Replacing residues in a nanobody against a DeoR-like protein

The starting design is a 114-residue nanobody that settles into no reliable position on its target, a DeoR-like protein with a helix-turn-helix domain from Bacteroidota. All structures and binding effects here are inferred by computation, not observed.

Target sequence, possibly one domain of the protein: MLKGERQALILSKLQEDKKVLSSDLSMQLNVSEDTIRRDLKELASEGKLLKVHGGAIITSQNLYAYKENEIYDHDKKL

Starting design: QVQLVESGGGLVQAEGSLRLSCLVSGDGVKLLLVGWYRQAPGKQREFVARIFINGSTEYADSVRGRFTISKDNSKKTLYLQMGSLQPEDTAVYYCRLFYRRYYWGQGTQVTVSS

Backbone model:
Amino acid sequence: MLKGERQALILSKLQEDKKVLSSDLSMQLNVSEDTIRRDLKELASEGKLLKVHGGAIITSQNLYAYKENEIYDHDKKL
Amino acid sequence: QVQLVESGGGLVQAEGSLRLSCLVSGDGVKLLLVGWYRQAPGKQREFVARIFINGSTEYADSVRGRFTISKDNSKKTLYLQMGSLQPEDTAVYYCRLFYRRYYWGQGTQVTVSS
Repeated sequence: MLKGERQALILSKLQEDKKVLSSDLSMQLNVSEDTIRRDLKELASEGKLLKVHGGAIITSQNLYAYKENEIYDHDKKL
Repeated sequence: QVQLVESGGGLVQAEGSLRLSCLVSGDGVKLLLVGWYRQAPGKQREFVARIFINGSTEYADSVRGRFTISKDNSKKTLYLQMGSLQPEDTAVYYCRLFYRRYYWGQGTQVTVSS
């Protein structure tokens, strides 16, 4: 799994669940917790999530990006 | 160019079973995160089940123990085995794929009669 794909998946799961745990992501994505921790640090530095103890939570920027993706996916077909 | 096509919906009596399928097509597509969602009339679309690249699964509480999600990466197909169906399971069922962005199928109707 490419870094970009992994980080997009993390943000997507965060948008849906509002909160993610590093231990869960590490297991679910078959990567070390150190890899997840570095991903969360990088995404936080870009303002895309808020780091918390053991994981991350959604921000207003993250919520906005989720709503845009729903529009472009032509949700009315669903 | 990514397309998702659901099948296997229909009318079934309460306590019955159905198996839904979702065929994913598109060049180079990978099943990174795939799942099932459903929407009953007048309700918001809700999560049902999802399966991660490592094969681990998550279920909504309302279906845990009754539904089983699985996938076949070689056939690019996602499955939902639905057992012990109840009228409250009546909905349009949608498959969803995450591959760089989310893609949705057009849905398949499941109707559970008493």

Numbering runs sequentially along each chain, not by an antibody scheme. Residues belong to the binder unless assigned to the target. Each variant is made from and compared with the incumbent, the best design so far.

1. Does Ile53→Ser reduce the binder's affinity for the target? Ile53, in the CDR2 loop, has no dependable contacts. Prediction: Yes, affinity seems to decrease. Serine gives up hydrophobic surface, but the binder remains unplaced, so no contact explains the loss.

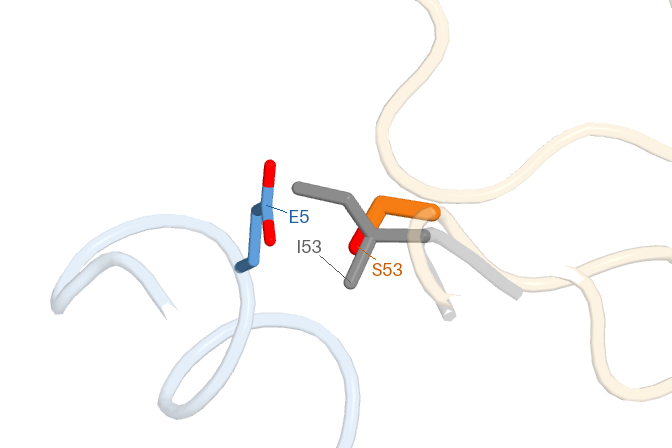
Ile53→Ser overlaid near target Glu5, with the old side chain gray, the new one orange and target residues blue. These views use one predicted model apiece and draw its polar contacts as dashes; a bond that most other predictions lack is treated as absent in the text.

2. How is the thermodynamic favourability of binding affected by Arg50→Trp? Arg50, also in CDR2, has no established partner. Prediction: It goes down. The docking stays uncertain, though losing the positive charge may matter.

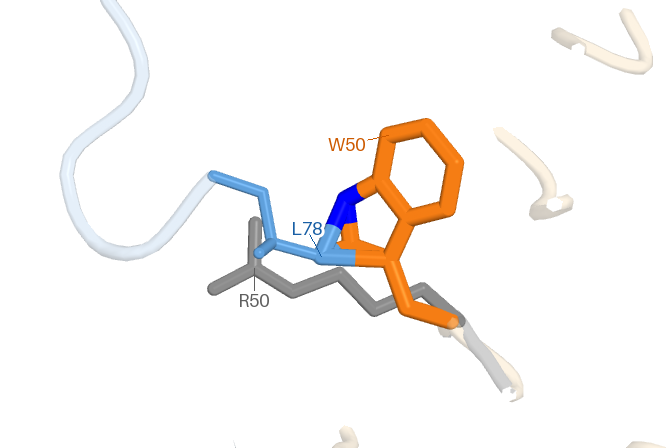
Arg50→Trp overlaid near target Leu78.

3. Could you help me understand the effect of Ile53→Val + Asn54→His + Phe98→Leu on how well the binder recognises the target? These CDR2 and CDR3 residues have no defined contacts. Prediction: Recognition suffers. No clear interface forms, and the three effects cannot be separated.

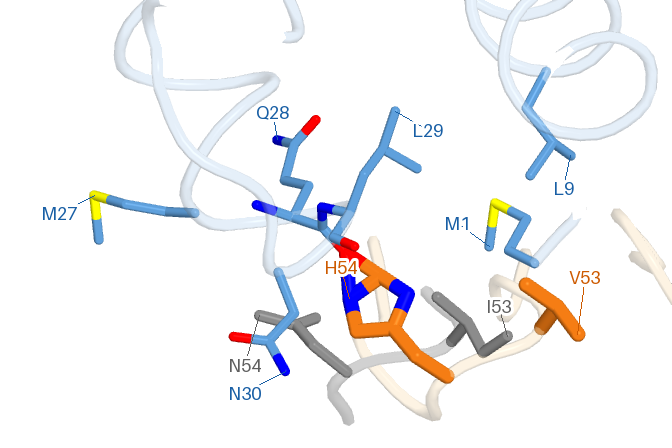
Asn54→His and Ile53→Val with target Met1, Leu9 and Met27 to Asn30.

4. Does Tyr99→Gly weaken affinity? Tyr99 lies in CDR3, without a known partner. Prediction: Yes, affinity seems to fall. The placement is still unresolved. Glycine removes the ring and frees the backbone, which might make the loop costlier to order.

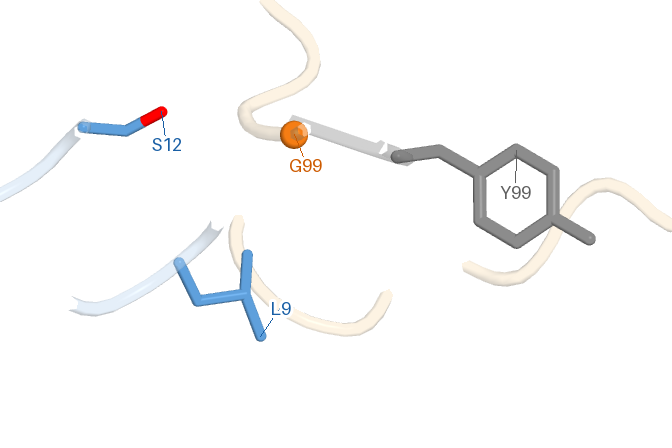
Tyr99→Gly overlaid near target Leu9 and Ser12.

5. What do Phe98→Arg + Tyr99→Ala + Tyr102→Phe do to the favourability of binding? None of these CDR3 aromatics has a settled contact. Prediction: It goes down. Two rings and a hydroxyl disappear and a charge arrives, but without a trustworthy complex the cause is unclear.

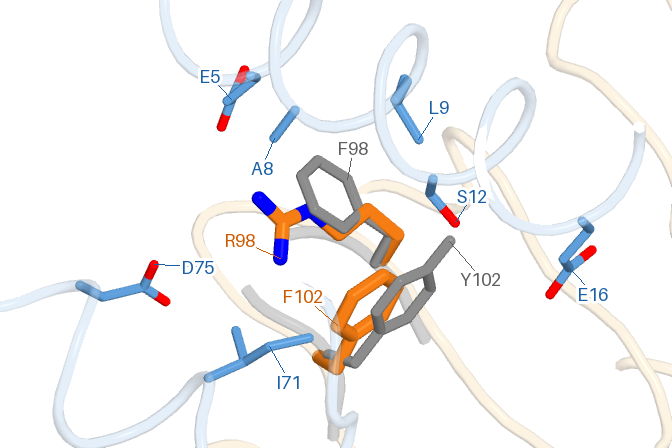
Tyr102→Phe and Phe98→Arg with target residues including Glu5, Leu9, Ser12 and Glu16.

6. How is recognition affected by Phe98→Lys + Arg101→Gln + Tyr103→His? All three sit in CDR3, with no assignable contacts. Prediction: Recognition suffers. Moving a positive charge along the loop and making it more polar leaves the binder unanchored, and no single replacement can be blamed.

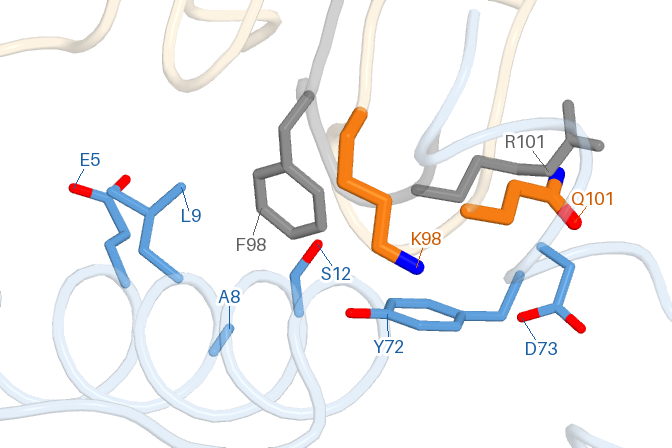
Phe98→Lys and Arg101→Gln with target residues including Glu5, Leu9 and Ser12.

7. Do Leu32→Asn + Arg50→Asn + Tyr102→Asp reduce affinity? The old residues, one from each CDR, lack reliable partners. Prediction: Yes, affinity seems to decrease. The binder loses nonpolar surface and becomes more negative. Either might hurt, but the docking is too doubtful to say.

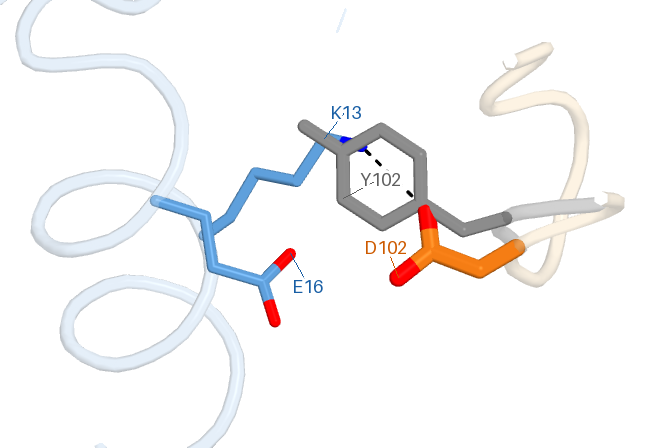
Tyr102→Asp overlaid near target Lys13 and Glu16.

8. How does the favourability of binding respond to Phe52→Ile? Phe52, in CDR2, has no firm contact. Prediction: It goes down. No definite arrangement emerges. Both residues are hydrophobic, so size or ring shape may count here.

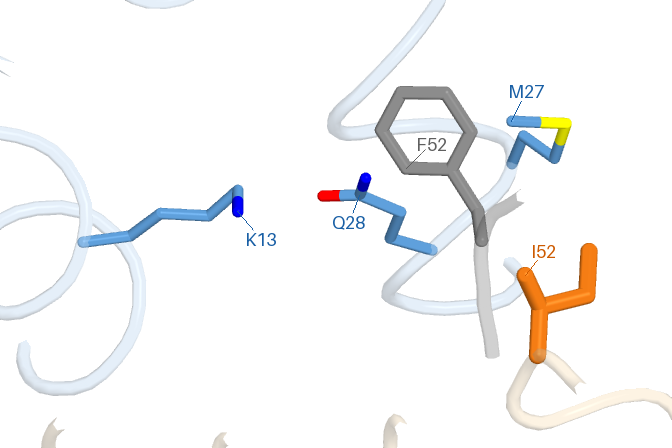
Phe52→Ile with target Lys13, Met27 and Gln28.

9. What is the effect of Arg50→Glu on recognition? Arg50 has no identifiable partner in the incumbent. Prediction: Recognition suffers. The binder again finds no steady position. Tryptophan and glutamate share little except that both remove arginine's positive charge, which suggests that the charge is useful.

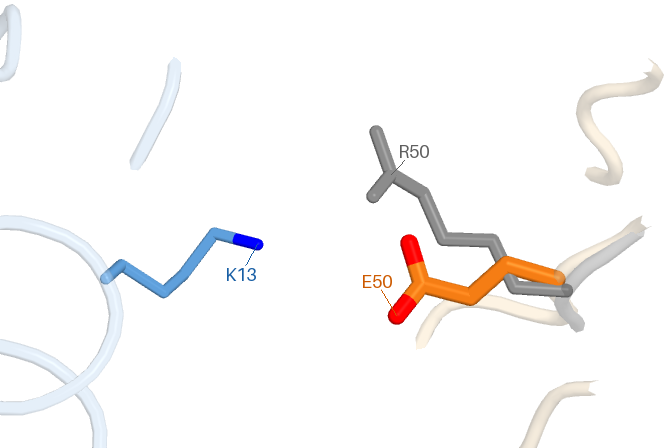
Arg50→Glu overlaid near target Lys13.

10. Do Phe52→Leu + Ile53→Thr + Tyr99→Ile lower affinity? These CDR2 and CDR3 residues have no dependable contacts. Prediction: Yes, affinity seems to drop. The complex stays ill defined. Each position has already fared worse with a smaller residue, but their shares here are unknown.

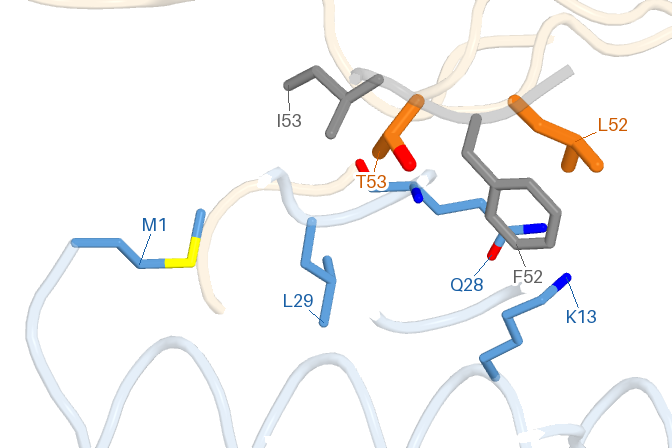
Ile53→Thr and Phe52→Leu with target Met1, Lys13, Gln28 and Leu29.

11. How is the favourability of binding affected by Phe52→Trp + Asn54→Ser + Ser56→Ala? None of these CDR2 residues has an established contact. Prediction: It goes up, and this variant becomes the incumbent. The binder now docks in a defined way. Trp52 lies against target Leu9, Lys13, Gln28 and Leu29. Ser54 hydrogen-bonds to the backbone of target Met27 and Gln28, and both Ser54 and Ala56 rest against that glutamine. A broad ring beside two small residues plausibly suits this helical surface, though the credit belongs to the set.

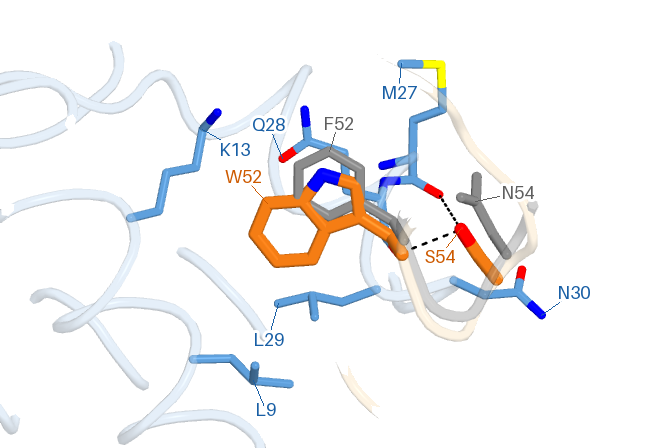
Asn54→Ser and Phe52→Trp with target Leu9, Lys13 and Met27 to Asn30.

12. Could you explain the effect of Ser54→Glu on recognition? Ser54 touches target Gln28 and hydrogen-bonds to the backbone there and at Met27. Prediction: Recognition suffers. The defined docking is lost. Glutamate is longer and cannot ordinarily donate a hydrogen bond, so it probably cannot take over serine's close approach to the backbone.

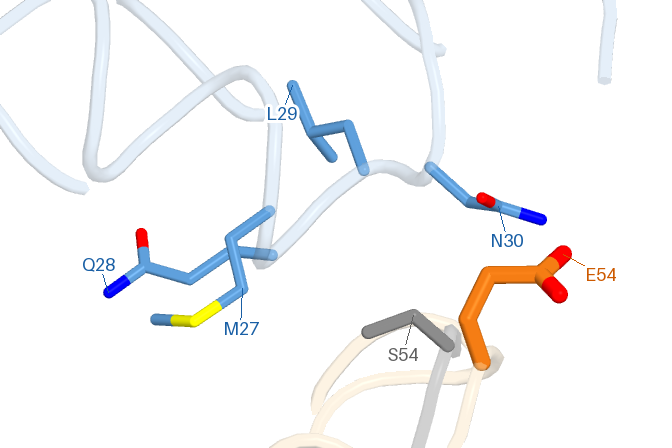
Ser54→Glu overlaid near target Met27 to Asn30.

13. Does Leu32→Ala reduce affinity? Leu32, in CDR1, nestles against target Glu5 and Leu9. Prediction: Yes, affinity seems to decrease. The binder no longer sits reliably, probably because a lone methyl group cannot cover the helix surface that leucine buries.

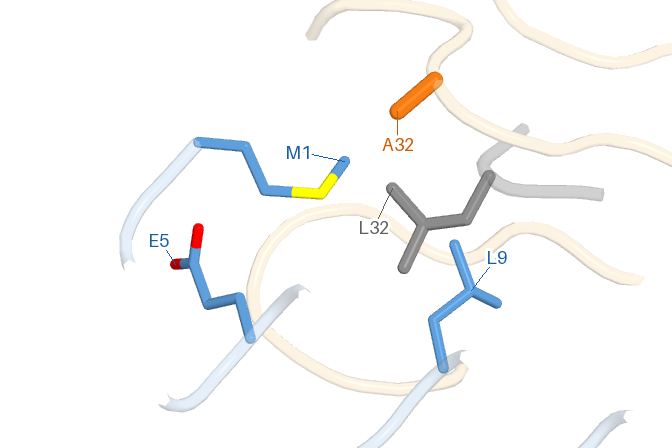
Leu32→Ala with target Met1, Glu5 and Leu9.

14. What happens to the favourability of binding with Ser54→Arg? The incumbent's serine hydrogen-bonds to the target backbone at Met27 and Gln28. Prediction: It goes down sharply. The placement becomes uncertain. Long side chains of both charges do worse here, so the likely requirement is a small residue that fits close to the backbone.

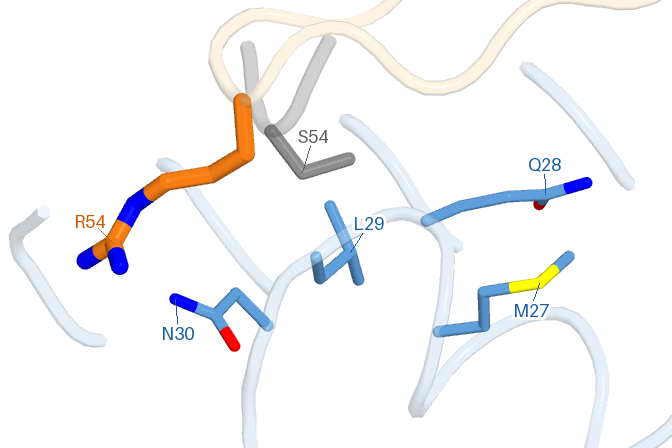
Ser54→Arg overlaid near target Met27 to Asn30.

15. How does Phe98→Asn affect recognition? Phe98, in CDR3, leans on target Ala8, Leu9 and Ser12. Prediction: Recognition improves, making this the incumbent. Asn98 hydrogen-bonds to target Ser12, the binder shifts, and Arg100 gains a salt bridge to target Glu5. The compact amide may let the loop settle where both polar interactions can form.

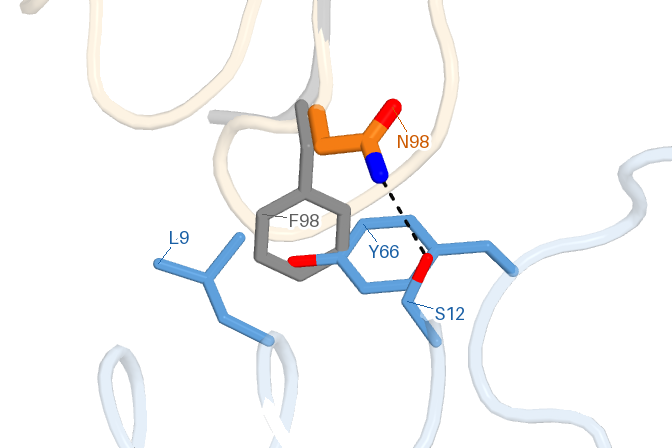
Phe98→Asn overlaid near target Leu9, Ser12 and Tyr66.

16. Does Ile53→Val alone reduce affinity? Ile53 now touches Met1, in a loop at the target's N-terminus. Prediction: No, affinity seems about steady, and the incumbent stays. Valine keeps the contact, so isoleucine's extra carbon apparently adds little.

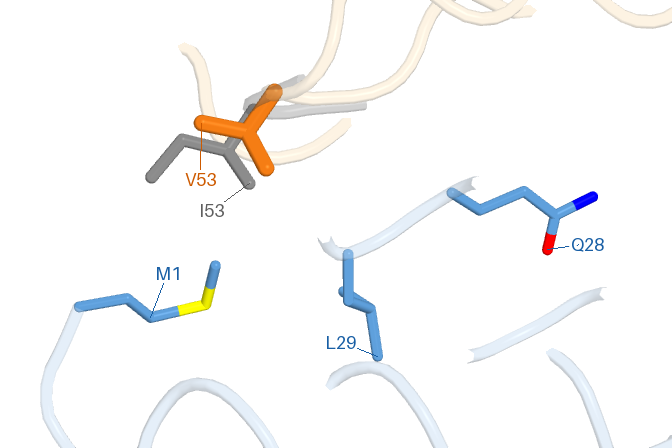
Ile53→Val with target Met1, Gln28 and Leu29.

17. How is the favourability of binding affected by Asn98→Ile? Asn98 holds a hydrogen bond to target Ser12. Prediction: It goes down steeply. Isoleucine's side chain cannot make that bond, and the binder loses its defined position. Nonpolar phenylalanine did allow docking, so isoleucine's branching next to the backbone may also fit poorly.

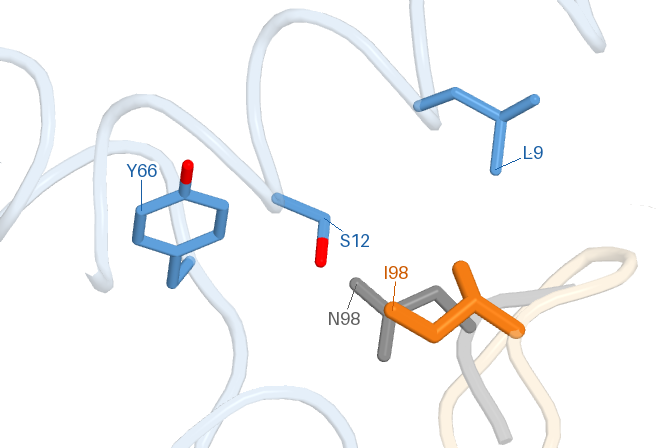
Asn98→Ile with target Leu9, Ser12 and Tyr66.

18. What does Tyr102→Trp do to recognition? Tyr102, in CDR3, hydrogen-bonds to target Ser12 and lies against it and target Tyr64, Lys67 and Glu68. Prediction: Recognition suffers. The binder moves, and Trp102 keeps only a contact with target Ser12, without the hydrogen bond. The bulkier ring, lacking a hydroxyl, probably cannot reproduce tyrosine's geometry.

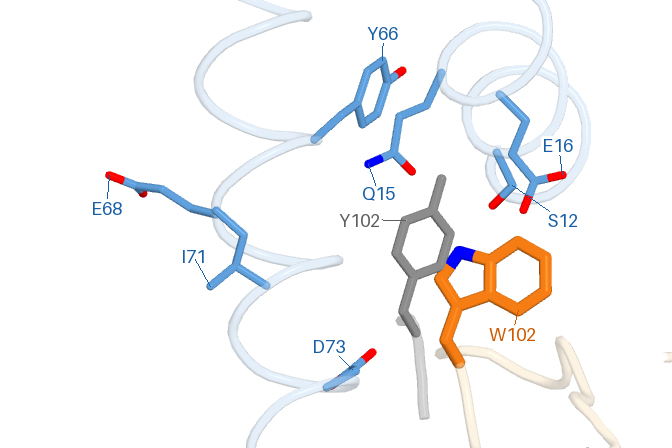
Tyr102→Trp with target residues including Ser12, Gln15, Glu16 and Glu68.

19. Does Val34→Leu reduce affinity? Val34, in CDR1, makes no lasting contact with the target. Prediction: No, affinity seems to increase greatly, and the variant becomes the incumbent. Leu34 also stays off the target, but Lys30 gains a salt bridge to target Glu5. Leucine may alter the nanobody's internal packing and so position CDR1 better, although direct contacts do not explain the gain.

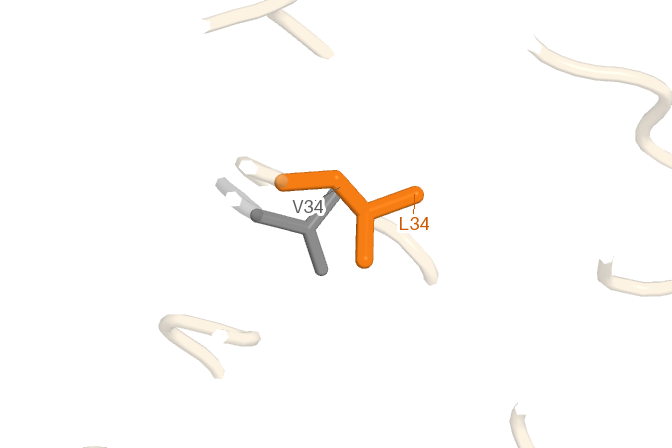
Val34→Leu, with no target residue close enough to draw.

The best design overall is variant 19, carrying Val34→Leu + Phe52→Trp + Asn54→Ser + Ser56→Ala + Phe98→Asn. It has a confidently modelled interface and is predicted to bind far better than the start.

Final design: QVQLVESGGGLVQAEGSLRLSCLVSGDGVKLLLLGWYRQAPGKQREFVARIWISGATEYADSVRGRFTISKDNSKKTLYLQMGSLQPEDTAVYYCRLNYRRYYWGQGTQVTVSS

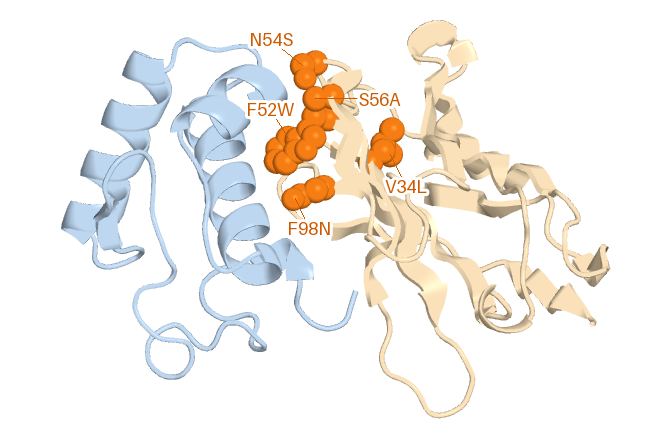
The final complex, target pale blue and binder pale orange, with side chains that differ from the start as orange spheres.

What does this target want from a binder? The predictions favor hydrophobic cover beside well-placed polar groups. Leu32 covers target Met1, Glu5 and Leu9, with Leu33 also on that leucine. Trp52 spans target Lys13, Gln28 and Leu29, while isoleucine or valine at 53 meets target Met1. Position 54 suits a small hydrogen-bonding serine against the target backbone, with Ala56 alongside. Asn98 and Tyr102 both hydrogen-bond to target Ser12, and leucine at 34 seems to help indirectly.

The modelled interface also pairs positive side chains with the target's acidic helix residues: Lys30 and Arg100 with target Glu5, Arg96 with target Glu16, and Arg50 with target Glu16 and Asp17. Framework Tyr37 hydrogen-bonds to target Glu16, and Glu58 pairs with target Lys13. The match is imperfect, since Arg50 also lies near target Lys13 and Glu58 near target Asp17, and of these binder positions only 50 is varied.

The predictions weigh against long charged residues at 54, isoleucine at 98, alanine at 32 and tryptophan at 102. On evidence from the unplaced starting design alone, they also discourage removing Arg50, or using isoleucine at 52, serine at 53 or glycine at 99.